# Editing a minibinder against a DUF86 domain-containing protein

A proline set within a helix, amid hydrophobic and charged neighbours, is the most distinctive residue of the site examined here. The target is a DUF86 domain-containing protein from a Planctomycetota bacterium, and the binder is a 64-residue minibinder. All structures and binding outcomes below are computed, not measured.

Target sequence: MTLDQIQGKVDVVTRNLEWLAGIPHSSYEEFVGDYRNVQTALHLLQTAIQALIDIASYLIARLGLRSPATSTEILDVLHEAGKIRAEERVRFRPMFAFRNRVVHLYDRIDDRTVYEILVGGLEDLRSLLGILLRLRESAG

Starting binder: MSEKIEEAFERLRKRFLERYSEETVERIIKKIKRYLEKHKENLTAEELEAAFGTSPPFILAFND

Here is the predicted structure of the unmutated complex.
Amino acid sequence: MTLDQIQGKVDVVTRNLEWLAGIPHSSYEEFVGDYRNVQTALHLLQTAIQALIDIASYLIARLGLRSPATSTEILDVLHEAGKIRAEERVRFRPMFAFRNRVVHLYDRIDDRTVYEILVGGLEDLRSLLGILLRLRESAG
Amino acid sequence: MSEKIEEAFERLRKRFLERYSEETVERIIKKIKRYLEKHKENLTAEELEAAFGTSPPFILAFND
Repeated sequence: MTLDQIQGKVDVVTRNLEWLAGIPHSSYEEFVGDYRNVQTALHLLQTAIQALIDIASYLIARLGLRSPATSTEILDVLHEAGKIRAEERVRFRPMFAFRNRVVHLYDRIDDRTVYEILVGGLEDLRSLLGILLRLRESAG
Repeated sequence: MSEKIEEAFERLRKRFLERYSEETVERIIKKIKRYLEKHKENLTAEELEAAFGTSPPFILAFND
């Protein structure tokens, strides 16, 4: 992955965050009143989180760190290398678990949970992106 | 569970009540505790509040 390809992943995260904020969600009833709101939120969350995973995996490889076996192990690798704090590893793991559930589990996530993530979960994506961008700068 | 950890959960509960219903807050707290137990996390009170104080909703997708 080149620096230009990394910027493409960053653009996916920032664009998806903007689009997520624009989904009708003044109330739970408004959000679930159109299935396209729910399905669009799931798609935008999944692809933004995947872009974060891709950026982190690139940085791990560029820094010569051990290769993670799973997406959630990415956070363990970054923590072991002193690149994130213990509380950040714990804070961000549920986001990766959510993405894995969306992609790999047959059971759907209930609409109330998707709504709550839309309302209050976007800062986790912003915060992790910020951490990764600072790490990219130090990795040269 | 230590007294400091219980106090940290009480502070988190109060913070979550500013934004969520009591029912949702109890679901969040329950899922945080189950998640920490499953992953054998031993956080300090300060780390616990830092981890969950700003954005708890992804934990709601965690199945017990």

Each variant is compared with its parent, the best design so far. Edited residues belong to the binder, and their contact partners to the target.

## 1. Y20R, L43H, F58I and I59V

Together, Y20R, L43H, F58I and I59V are predicted to be very harmful to binding. The variant cannot be placed reliably on the target. In the parent, F58 in helix 4 occupies a largely hydrophobic pocket formed by target I49, P94, M95, F98, I117, G121, D124 and L125. Isoleucine may underfill it, although the other edits also alter contacts with target E116, V90 and P94.

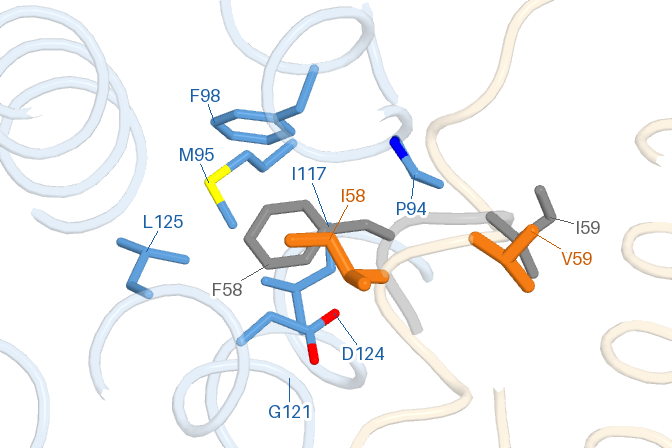
Close-up of F58I and I59V near target P94, M95, F98 and I117, with old side chains gray, new ones orange and target residues blue. Here and below, any dashes link polar atoms that lie close in one sampled model; only those that persist from model to model count as bonds in the text.

## 2. H39E, E49I, F52H and T54V

For binding, the combination of H39E, E49I, F52H and T54V is computed to be detrimental. E39 in helix 2 forms a salt bridge with target R93, while binder E41 loses its own. V54 settles against target R91, and binder position 49 still lacks a steady partner. H52 only grazes target V90, so losing phenylalanine's hydrophobic cover may contribute.

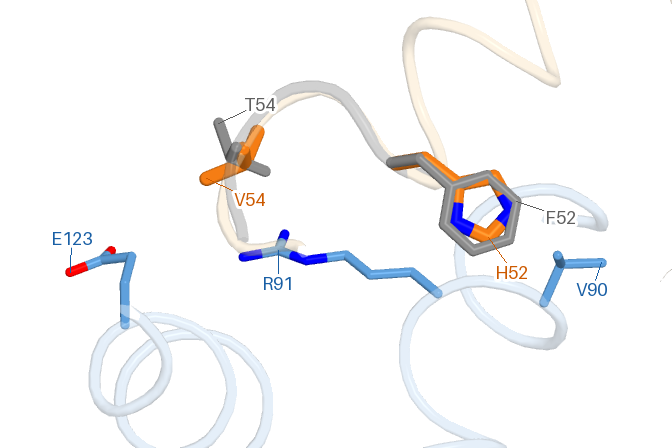
T54V and F52H beside target V90, R91 and E123.

## 3. Y35W, F52L, F58H and A61V

Computed for Y35W, F52L, F58H and A61V: much weaker binding. No dependable binding mode emerges. The parent's Y35 lies against target R93 and P94, F52 against V90, and A61 against F98. A more polar ring in the F58 pocket is one plausible cause among several.

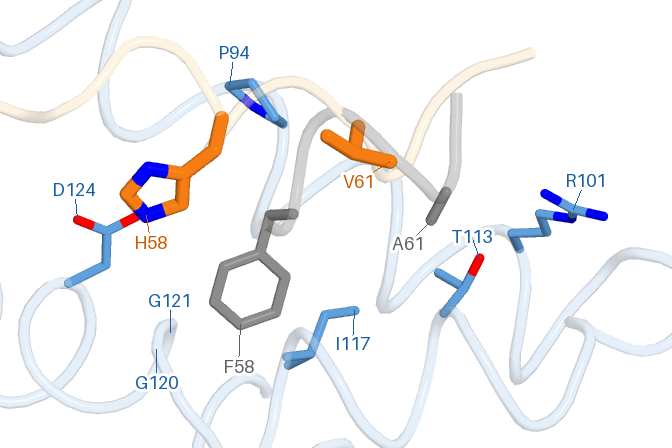
F58H and A61V, with the variant laid onto the parent's pose, near target P94, R101, I117 and D124.

## 4. H39E and L60R

H39E with L60R likely worsens predicted binding. E39 forms a salt bridge with target R93, and R60 in helix 4 forms another with E116, each keeping its earlier partner. These complementary charges do not explain the decline, though exposed salt bridges often barely repay the cost of displacing water.

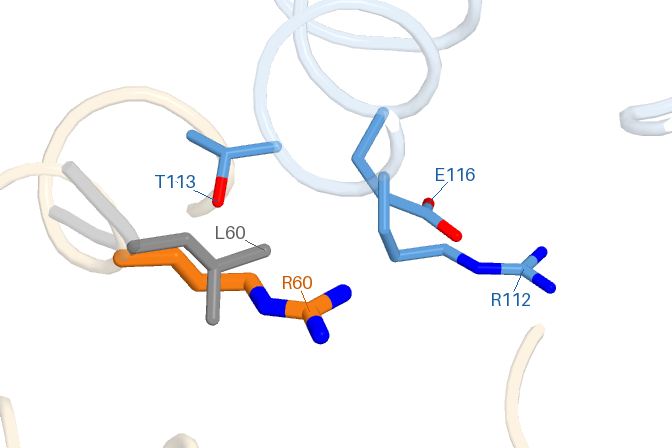
L60R beside target R112, T113 and E116.

## 5. L36K, E47S, A50R and A61R

The set L36K, E47S, A50R and A61R is expected to harm binding severely. Its position on the target is uncertain. In the parent, L36 skims target V90, E47 and A50 meet E87, and A61 touches F98 while its backbone hydrogen-bonds to R101. Arginine at 61 could crowd that spot and repel R101, but no edit is isolated.

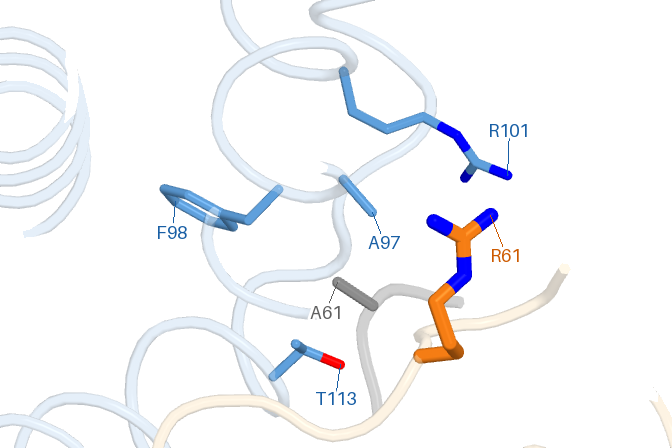
A61R near target A97, F98, R101 and T113.

## 6. E41D, A51N, P57H and L60T

In the model, E41D, A51N, P57H and L60T are strongly detrimental to binding. No trustworthy complex results. The parent's P57 nestles against target E116, I117, G120 and G121, and A51 against E87, V90 and R91; larger polar residues may not fit. The other edits shorten side chains reaching target R89, R93 and E116.

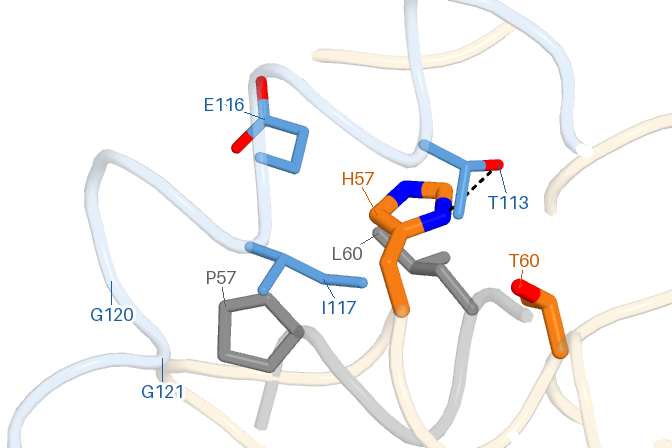
P57H and L60T near target E116, I117, G120 and G121.

## 7. A50I and L60M

Computed for A50I and L60M: essentially unaltered binding. I50 in helix 3 still contacts target E87, and M60 still contacts E116. Both positions seem to tolerate a different hydrophobic residue without finding new partners.

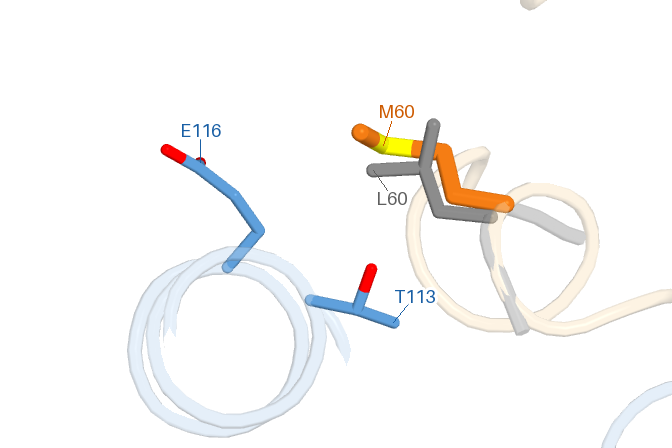
L60M beside target T113 and E116.

## 8. R19K, H39E, E41I and A50R

The prediction for R19K, H39E, E41I and A50R is better binding. K19 in helix 1 reaches target V119, where arginine had no steady contact. Loop residue I41 gives up salt bridges with target R89 and R93 but stays against V90, and E39 now pairs with R93. R50 forms a salt bridge with target E87, despite nearby R85. Binder Y20 also gains hydrogen bonds to the backbone of target E116 and G120. The credit cannot be divided, and all four edits carry forward.

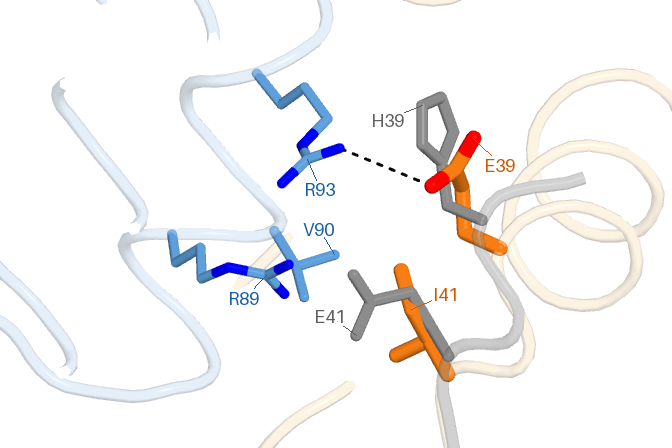
E41I and H39E beside target R89, V90 and R93.

## 9. L36M and R50K

L36M and R50K are predicted to be inconsequential for binding. M36 loses leucine's faint contact with target V90, and K50 stays against E87 without the salt bridge. That bridge therefore appears dispensable.

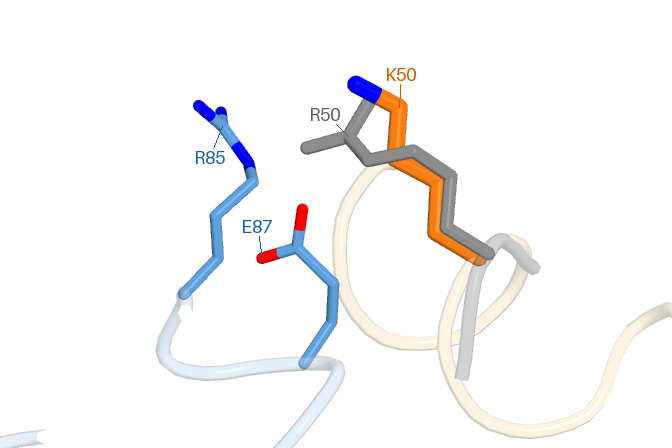
R50K beside target R85 and E87.

## 10. K19P, R27K, Y35A and S55D

For modelled binding, K19P, R27K, Y35A and S55D are highly detrimental. P19 still touches target V119, but K27 loses arginine's salt bridge with E116. A35 gives up tyrosine's contacts with target R93 and P94 and its hydrogen bond to the V90 backbone. Loop residue D55 abandons serine's hydrogen bonds to target D124 for the E123 backbone. Both the missing ring and an added acid beside these acidic residues plausibly hurt.

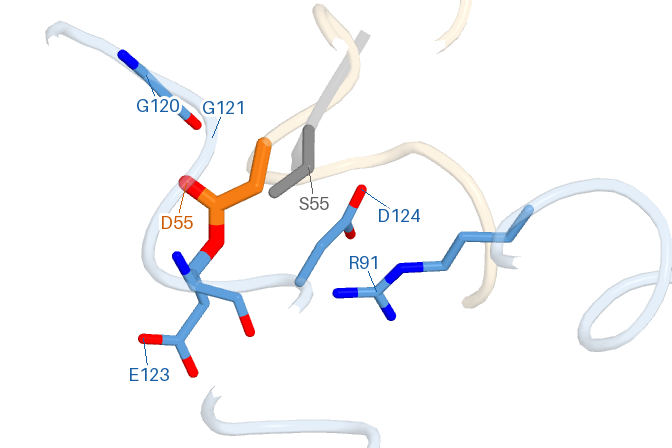
S55D near target G120, G121, E123 and D124.

## 11. T54V and I59V

Computed for T54V and I59V: tighter binding. V54 trades threonine's hydrogen bond with target R91 for contact with E123, while V59 stays against P94. Binder S55 gains hydrogen bonds to the backbone of target G120 and G121, although Y20 loosens its hold. Better seating of the loop may explain the gain. Neither edit is tested alone, and both carry forward.

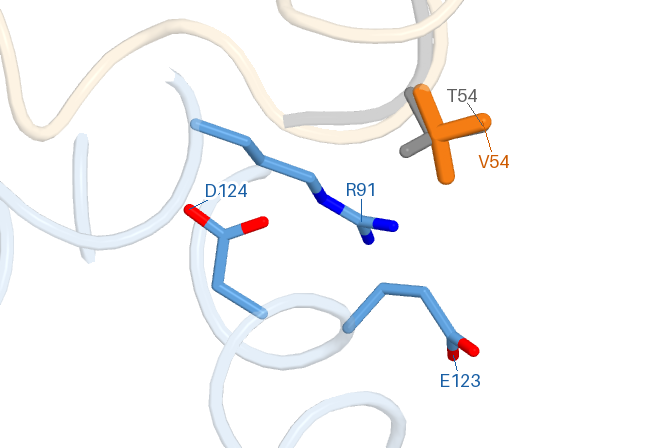
T54V beside target R91, E123 and D124.

## 12. L36F, E39T, E47T and F58Y

L36F, E39T, E47T and F58Y likely make predicted binding much worse. F36 gains firmer contact with target V90, but T39 loses the R93 salt bridge and T47 scarcely reaches E87. Y58 hydrogen-bonds to the backbone of target G121 while losing I49 and L125, suggesting that its hydroxyl prevents deep seating in the pocket.

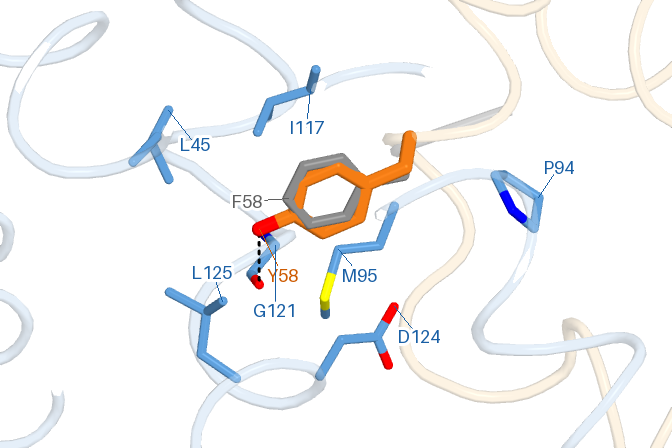
F58Y among target L45, P94, M95, I117, G121, D124 and L125.

## 13. L60M and F62L

L60M and F62L are expected to have little effect on binding. M60 keeps target T113 but loses E116, and L62 keeps P94 but loses A97. Binder Y20 regains hydrogen bonds to the target backbone, which may offset these losses.

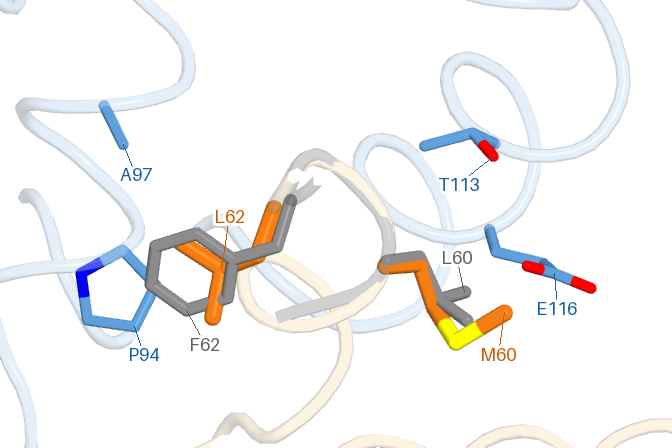
F62L and L60M near target P94, A97, T113 and E116.

## 14. Y20R, Y35N, A51F and L60N

Y20R, Y35N, A51F and L60N are computed to be very detrimental to binding. The variant has no reliable placement. Phenylalanine may be too bulky where A51 meets target E87 and R91. The asparagines also replace side chains that covered target V90, R93 and P94 (Y35) and T113 and E116 (L60), whereas the parent's Y20 makes only glancing contacts.

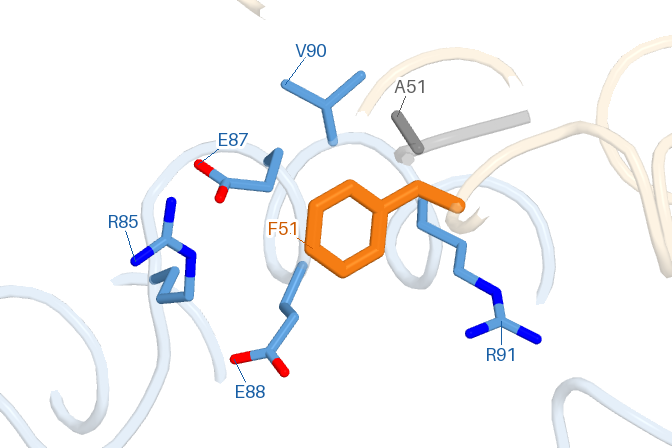
A51F near target R85, E87, V90 and R91.

## 15. F52Y and S55Q

Computed for F52Y and S55Q: far weaker binding. Y52 stays against target V90, but Q55 merely brushes G120, losing serine's hydrogen bonds to the backbone of G120, G121 and D124. Binder Y35 also loses its bond to V90. As with aspartate earlier, a residue larger than serine seems unable to reproduce its fit, though F52Y may contribute.

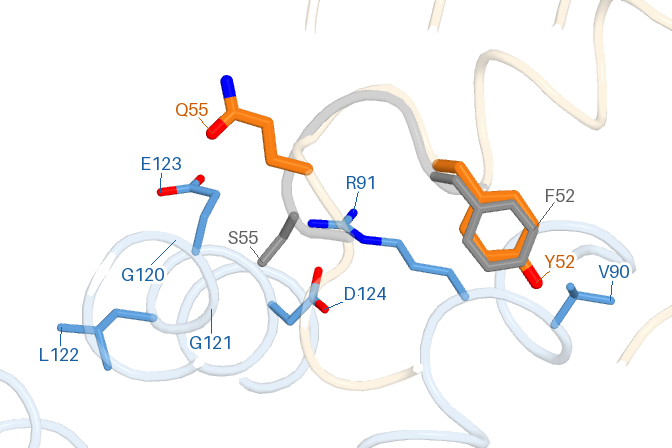
S55Q and F52Y near target V90, G120, G121 and D124.

## 16. E6K, Y20F, I41E and N63D

For E6K, Y20F, I41E and N63D, the prediction is little change in binding. K6 makes no steady contact, F20 rests against target E116 and V119, and E41 restores the R89 salt bridge. D63 loses asparagine's hydrogen bond to target R101 and lies near the like-charged D107. Gains and losses may cancel, and the parent is retained.

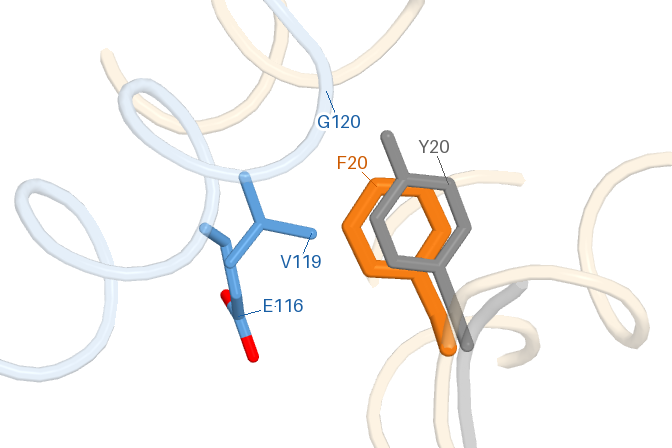
Y20F beside target E116, V119 and G120.

## The best design and what the target favors

Variant 11 is the best overall, carrying R19K, H39E, E41I, A50R, T54V and I59V. Its modelled interface is confident, and its predicted binding far exceeds that of the start.

Final binder: MSEKIEEAFERLRKRFLEKYSEETVERIIKKIKRYLEKEKINLTAEELERAFGVSPPFVLAFND

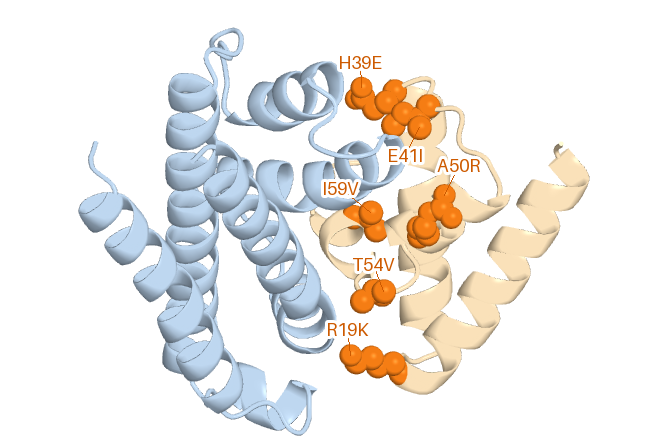
The final complex, with the target pale blue, the binder pale orange and side chains that differ from the start as orange spheres.

The predictions favor phenylalanine at binder position 58, filling the pocket between target P94, M95, F98, I117 and L125. They also favor serine at 55, bonded to the target backbone at G120, G121 and D124, and tyrosine at 35, covering V90, R93 and P94. Compact P57, A51 and A61 suit the close approaches, F52 covers target V90, and valines at 54 and 59 help as a pair. Every replacement at 35, 51, 52, 55, 57, 58 or 61 accompanies poorer predicted binding, though always alongside other edits.

Binder positions 20, 41, 50, 60 and 62 accept some variation, with hydrophobic residues preferred at 60. The predictions argue against polar groups in the pocket, bulk at the close approaches, and counting on extra salt bridges alone to improve binding.